The target was Protein S100-A10.

Target sequence: MPSKTEIAMETLITSFHEFSGDKNYLTKDEFKSLLEKEFCGLLENQKNPNIAIDYLLREISQSRDDLVSFQEYFNLLAGLTIACNTFYGEEKKKGVKM

Starting binder: PSPEEILADLMKELVSMMKTGDIDEEKVEEIFDQLEEVVKNDEDLKRLLRPYILYIFLIAPDTEENEKILKKLEKLFDKLKAQ

Structure prediction before any mutation:
């Protein structure tokens, strides 16, 4: 049986391919759909998620067509995980209301 | 406090203002001055900025005041990469 970490890695991979289909990249619209489904909590303050997506794409996408490779997608996930860990760390030490 | 803790605290303060909408522009300028000072000679801390900036792009409410801050974050990061 795979470990919890191996299951999480598999989930990250299958989530990407759920939206990319037979391609090895996400279009801008597919990237938006992935974020809305898998990161809805982080987007909760967005009235228009297209603004957030444009800022993210300018930072992460190397293509002029706003395509997102698996590598770029994974690098974004790593960054978000690092940031989430930092912003939740102090509250966990107190065992407190987040 | 460590430089990493100082950086994180500056970013937490910025996020708090952006989420509440209570933007103190003088404080924002102080935060950006301190951000640049904390990371200017530390490549590991410069690399840590990208994760925090990506997070802010995702969670910040889409207001005109916040977009000014997002643009400042982009410019700061671009400036630091050129060094």
């Amino acid at each position: 049986m795979p470990s919890k970490t191996e299951i999480a890695m598999e989930t990250l991979i299958t989530s990407f391919h759920e939206f990319s289909g037979d391609k090895n990249y996400l279009t801008k619209d597919e990237f938006k759909s992935l974020l809305e489904k898998e990161f809805c909590g982080l987007l909760e303050n967005q009235k228009n998620p297209n603004i957030a997506i444009d800022y993210l794409l300018r930072e992460i996408s190397q293509s002029r067509d706003d395509l997102v490779s698996f590598q770029e997608y994974f690098n974004l996930l790593a960054g978000l995980t690092i940031a989430c860990n930092t912003f939740y760390g102090e509250e966990k030490k107190k065992g407190v209301k987040m | 406090p460590s430089p990493e803790e100082i950086l994180a605290d500056l970013m937490k303060e910025l996020v708090s203002m952006m989420k509440t909408g209570d933007i103190d522009e003088e404080k924002v300028e102080e935060i950006f001055d301190q951000l640049e000072e904390v990371v200017k000679n530390d490549e590991d801390l410069k690399r840590l900025l990208r994760p925090y900036i990506l997070y802010i792009f995702l969670i910040a409410p889409d207001t005109e005041e916040n977009e000014k801050i997002l643009k400042k974050l982009e410019k700061l990061f671009d400036k630091l990469k050129a060094q």

All structures and effects on binding described here were predicted by computation, and none was measured in an experiment.

The first mutant was P51K/Y52N/D62E. In binder helix 3, P51 lay against target G79 and I82, while Y52 touched target A83 and F87 and hydrogen-bonded to T86. Loop residue D62 contacted target N48 and I51. Predicted binding was much weaker than for the starting binder, which remained the working design. The binder shifted, with E62 meeting target N45, Q46 and K47, and neither K51 nor N52 kept a stable contact. These polar side chains probably suited the largely nonpolar patch poorly.

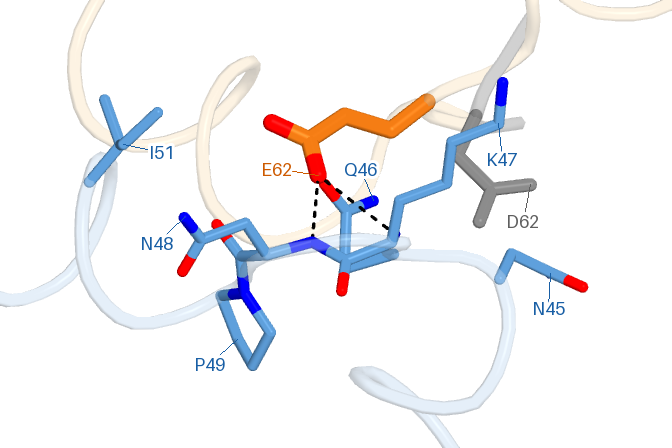
D62E near target N45, Q46, K47 and N48, with the old binder overlaid on the new pose (old side chain gray, new orange, target residues blue). Dashes in these pictures mark polar contacts in a single prediction; the text counts only contacts that most of the models share.

L48F/F57T/L58W changed helix 3, where L48 grazed target I82, F57 rested on target Y55 and L56, and L58 sat among target L42, L43, L56 and L80. The combination was predicted to be strongly deleterious. The binder could not be placed reliably, so its new contacts were unknown. Tryptophan may have been too bulky for the leucine-lined pocket.

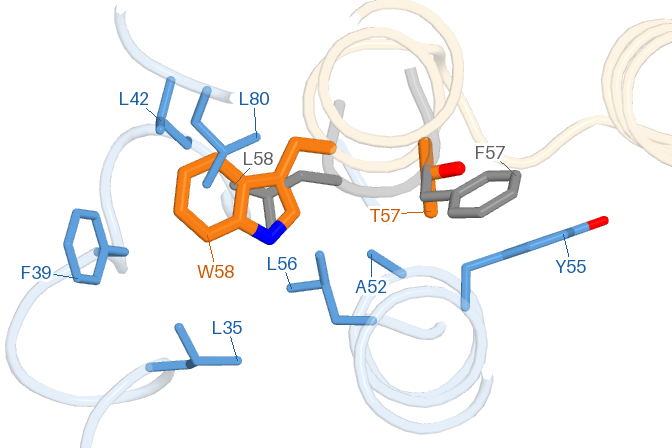
L58W and F57T with target L42, Y55, L56 and L80.

F57L/I59L/D62E again replaced F57 and D62, along with I59, which ended helix 3 against target L42. The result was a large predicted loss. L57 kept target Y55 but not L56, L59 still met target L42, and E62 moved to target Q46 and K47. Binder contacts with target I82 and L76 also disappeared, suggesting that even conservative replacements could disturb the seating of the helix.

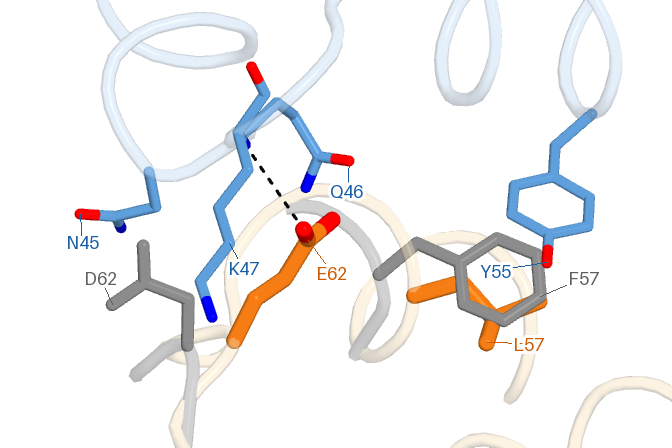
D62E and F57L beside target N45, Q46, K47 and Y55, with the old binder overlaid on the new pose.

In K12E/P61G/K71M, the original residues touched target F87 from helix 1, N45 from the loop and, faintly, Y55 from helix 4, respectively. This mutant was predicted to diminish binding sharply. E12 still reached target F87, G61 only brushed target N45, and M71 had no lasting contact. Repulsion between binder E12 and target E90, or a more flexible loop, could have been responsible.

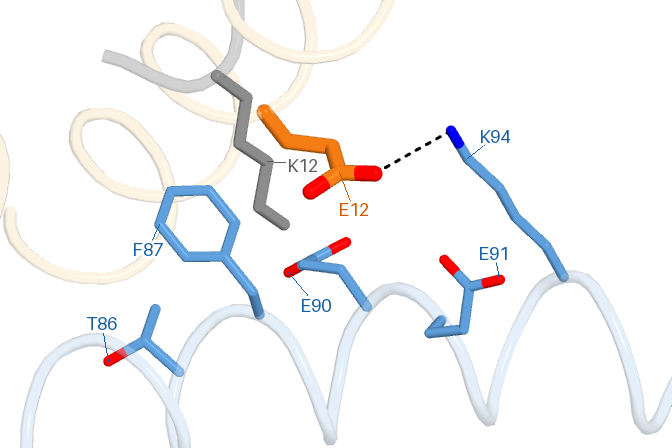
K12E near target T86, F87, E90 and E91.

K12R/P51Y/F57H replaced the lysine on target F87, the proline on target G79 and I82, and the phenylalanine on target Y55 and L56. It was predicted to be beneficial and became the working design. R12 formed a salt bridge with target E90 and a hydrogen bond to the backbone of target T86. Y51 kept the proline's partners, while H57 touched target Y55 and made a backbone hydrogen bond to target Q46. Arginine's reach and tyrosine's broader surface plausibly helped, although neither was tested alone.

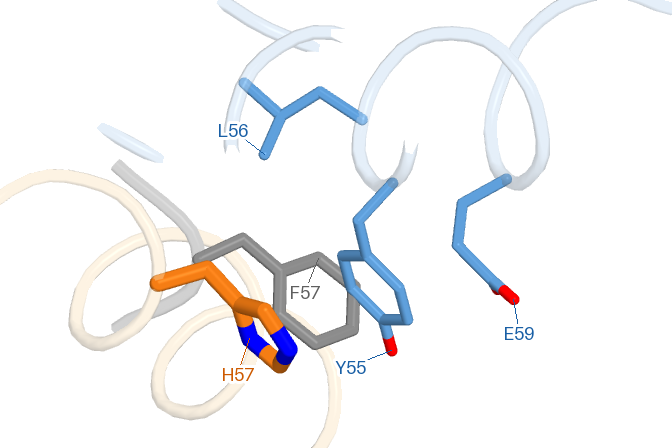
F57H beside target Y55, L56 and E59.

K19R/I53R/L54I altered a helix 1 lysine paired with target E91 and two helix 3 residues: I53, on target Y55, and L54, on target Y55, L56 and E59. Predicted binding was far weaker, and no dependable pose emerged. A charge at position 53 or branching near the backbone at 54 may have disrupted the packing.

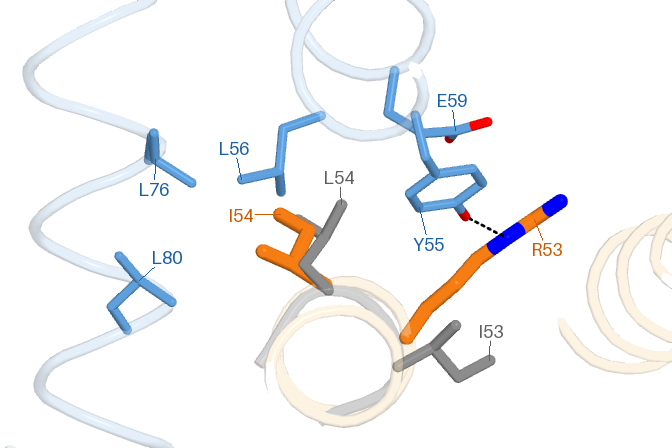
L54I and I53R with target Y55, L56, E59 and L76.

L54K/Y55H replaced the same leucine and binder Y55, whose ring lay on target L80, A83, C84 and F87. The pair was predicted to be very harmful. K54 retained only target L56, and H55 did not reach target C84. The likely cost was placing a charge and a smaller, more polar ring in the hydrophobic center of the interface.

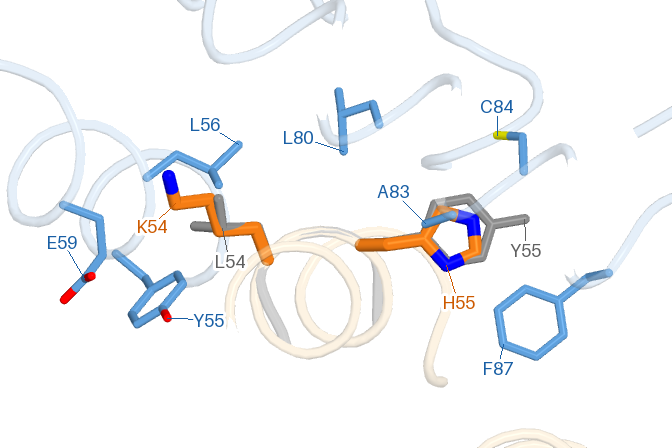
Y55H and L54K facing target L56, L80, A83, C84 and F87.

R12S/I53V/L54M removed the arginine paired with target E90 and changed two aliphatic residues resting on target Y55. It was predicted to be neutral and was not kept. S12 touched target F87 and E90 without a salt bridge, V53 stayed on target Y55, and M54 exchanged that residue for target L76. Either each replacement was tolerated or their effects offset one another.

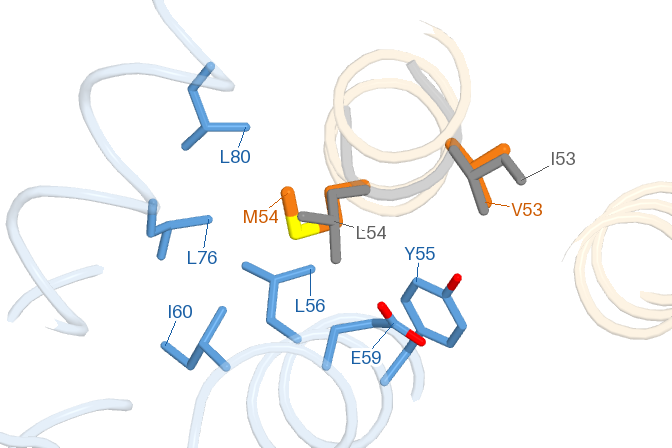
L54M and I53V near target Y55, L56, E59 and L76.

I53L/Y55V/D62N changed the isoleucine on target Y55, the tyrosine on the patch around target A83, and the aspartate that now hydrogen-bonded to the backbone of target K47 and N48. A large predicted loss followed. L53 only skimmed target Y55, N62 bonded to target Q46 instead, and binder I59 lost its backbone bond to target N45. V55 kept the ring's partners but probably filled the space less well, and the weakened loop anchoring may have added to the cost.

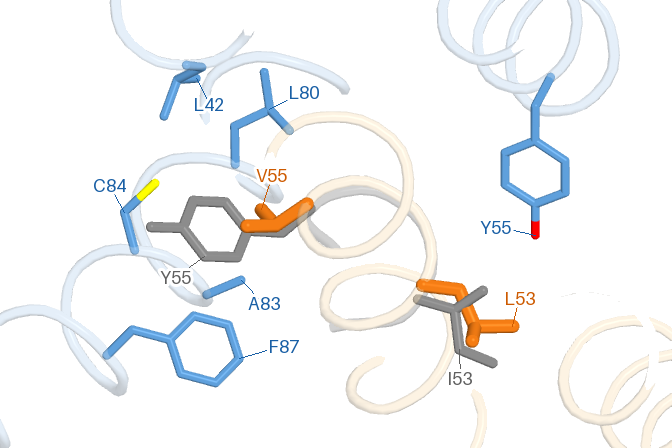
Y55V and I53L with target Y55, L80, A83, C84 and F87.

A8G/R12H/E74T involved a helix 1 alanine grazing target T86, the arginine on target T86, F87 and E90, and a helix 4 glutamate against target Y55. It was predicted to diminish binding. H12 touched only target E90, and T74 made little contact. Because R12 had been replaced in a neutral mutant, its missing salt bridge seemed an incomplete explanation. Glycine and threonine may also have destabilized their helices.

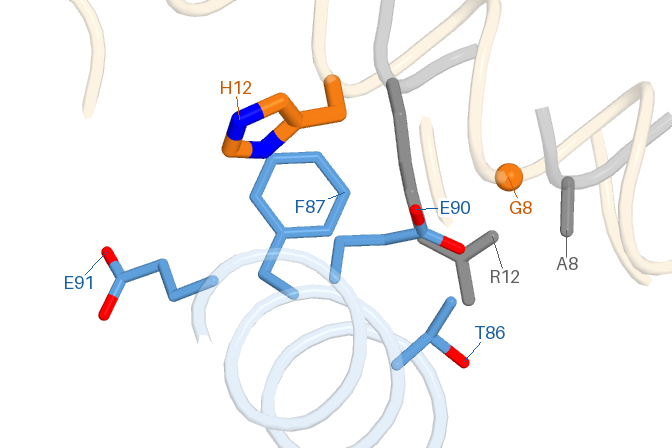
R12H and A8G beside target T86, F87, E90 and E91.

T20S/Y55F/I59V changed a helix 1 threonine with no stable partner, the tyrosine on target L80, A83, C84 and F87, and the isoleucine on target L42. The replacements were predicted to be harmless but were not carried forward. F55 and V59 preserved their predecessors' contacts, suggesting that the tyrosine hydroxyl and the extra carbon of isoleucine were dispensable.

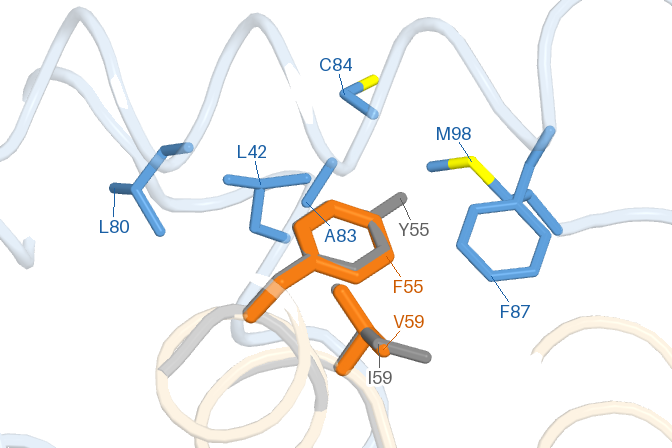
Y55F and I59V with target L42, L80, A83, C84 and F87.

A8Y/I59M/P61T replaced the alanine near target T86, the isoleucine on target L42 and the loop proline on target N45. The mutant was predicted to be highly deleterious. Y8 settled against target T86, but M59 and T61 made only glancing contacts, and the backbone bond from position 59 to target N45 vanished. Binder R12 also lost its bond to target T86. A compact residue at 59 and a rigid proline at 61 may have been holding the loop in shape.

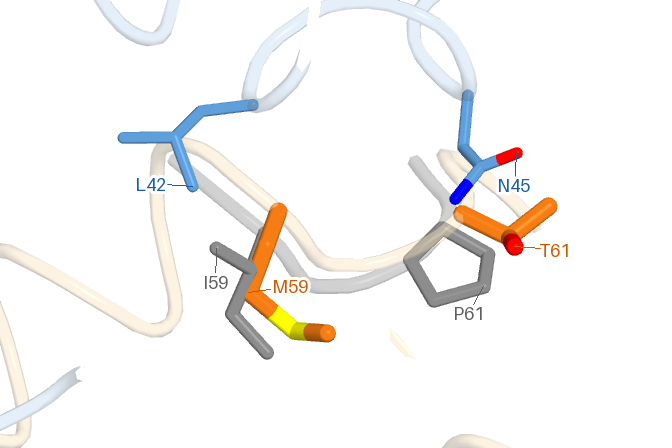
I59M and P61T next to target L42 and N45.

R50V/I59L/D62E removed a helix 3 salt bridge to target E59 and changed the residues bonded to target N45, K47 and N48. Predicted binding fell steeply. The binder adopted a different pose, with V50 scarcely reaching target E59, L59 on target F87 and M98, and E62 paired with target K93. Disturbing anchors at both ends of this binder segment probably allowed the move.

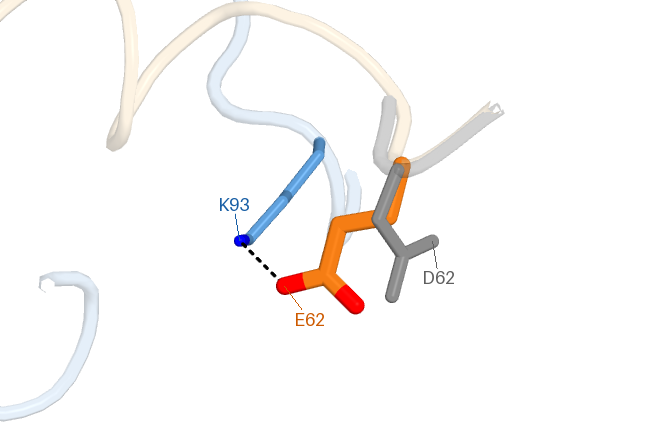
D62E and target K93, with the old binder overlaid on the new pose.

V15F/K19M was confined to helix 1, where V15 touched target F87 and K19 formed a salt bridge with target E91. It was predicted to boost binding and became the working design. F15 contacted target F87 and E91, while M19 only brushed target N45. Binder M11 and I56 also closed onto target F87, and target L42 now met binder Y55 instead of I59. Fuller enclosure of target F87 apparently outweighed the lost salt bridge, though the two replacements were not separated.

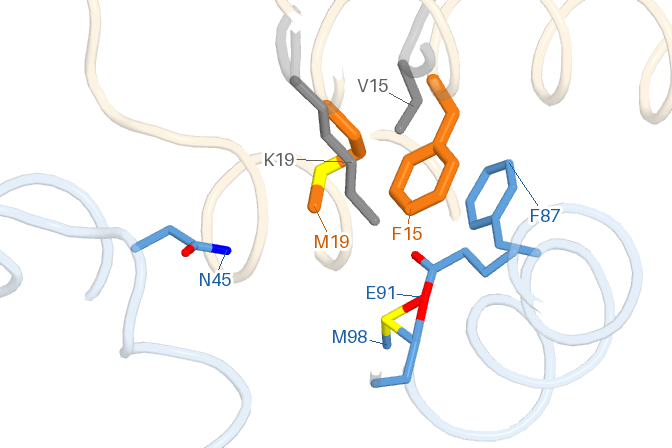
V15F and K19M near target N45, F87, E91 and M98.

Y55F/I56M changed neighboring helix 3 residues that both touched target F87. Predicted binding was about the same, so the working design stood. F55 exchanged target L42 for Y88, and M56 remained on target F87. This again suggested that position 55 could do without the hydroxyl.

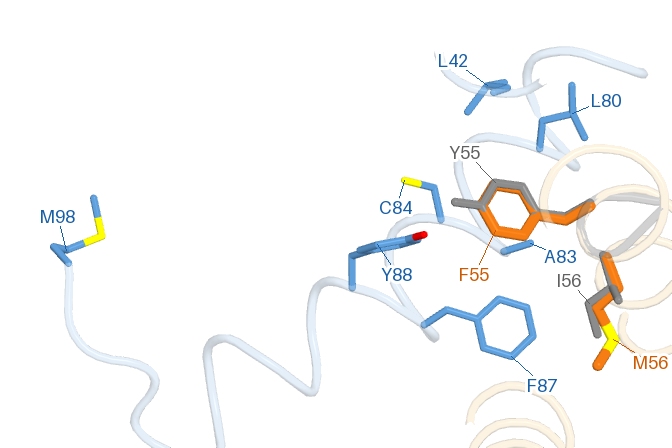
Y55F and I56M with target L42, C84, F87 and Y88.

L54M/I59V/K81R replaced the leucine on target Y55, L56 and E59, the isoleucine whose backbone bonded to target N45, and a helix 4 lysine with no persistent contact. It brought a predicted gain and was adopted as the working design. M54 lay against target L56 and L76, V59 restored contact with target L42, and R81 formed a salt bridge with target E59. Since L54M and I59V had each appeared in neutral mutants, the salt bridge was an attractive explanation, but the different backgrounds left the credit uncertain.

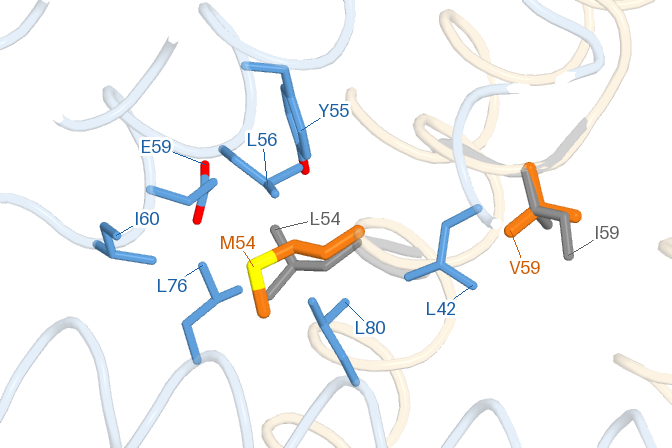
L54M and I59V among target L42, Y55, L56, E59 and L76.

S16Q/M54Q/Y55D changed a helix 1 serine grazing target E90, the methionine on target L56 and L76, and the tyrosine spanning target L42, L80, A83, C84 and F87. It was predicted to be severely harmful. No reliable bound arrangement was found. Burying an amide and a carboxylate against these nonpolar residues would probably have cost too much in lost hydration.

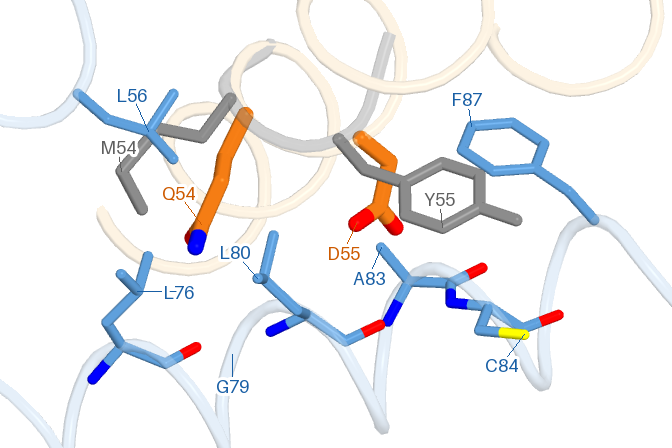
Y55D and M54Q overlaid on the earlier pose, near target L56, L76, L80, A83 and F87.

The best design overall carried K12R/V15F/K19M/P51Y/L54M/F57H/I59V/K81R. Its interface was modelled with confidence, and its predicted binding was much stronger than that of the starting binder.

Final binder: PSPEEILADLMRELFSMMMTGDIDEEKVEEIFDQLEEVVKNDEDLKRLLRYYIMYIHLVAPDTEENEKILKKLEKLFDKLRAQ

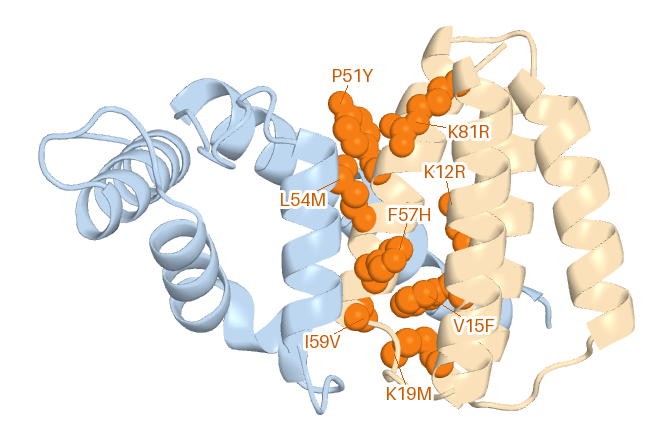
The final complex, with the target pale blue, the binder pale orange and side chains that differ from the start as orange spheres.

Because replacements were always grouped, the preferences at individual positions remained inferences. The predictions favored a hydrophobic face on binder helix 3: tyrosines at 51 and 52 over target G79, I82, A83 and T86, leucine or methionine at 54 against target L56, tyrosine or phenylalanine at 55 between target L80 and F87, and leucine at 58 among the target's leucines. They also favored surrounding target F87 with binder M11, F15 and I56, and keeping a ring at 57 against target Y55.

Around that core, the preferred design placed arginine at 12 near target E90 and at 50 and 81 beside target E59, with binder E74 near target Y55 and R58. Isoleucine or valine at 59, proline at 61 and aspartate at 62 went with hydrogen bonding to the target loop from N45 to N48. The predictions disfavored mutants carrying charged or strongly polar residues at 54 or 55, valine at 55, tryptophan at 58, leucine or methionine at 59, or any tested replacement of binder P61 or D62, even the conservative D62E.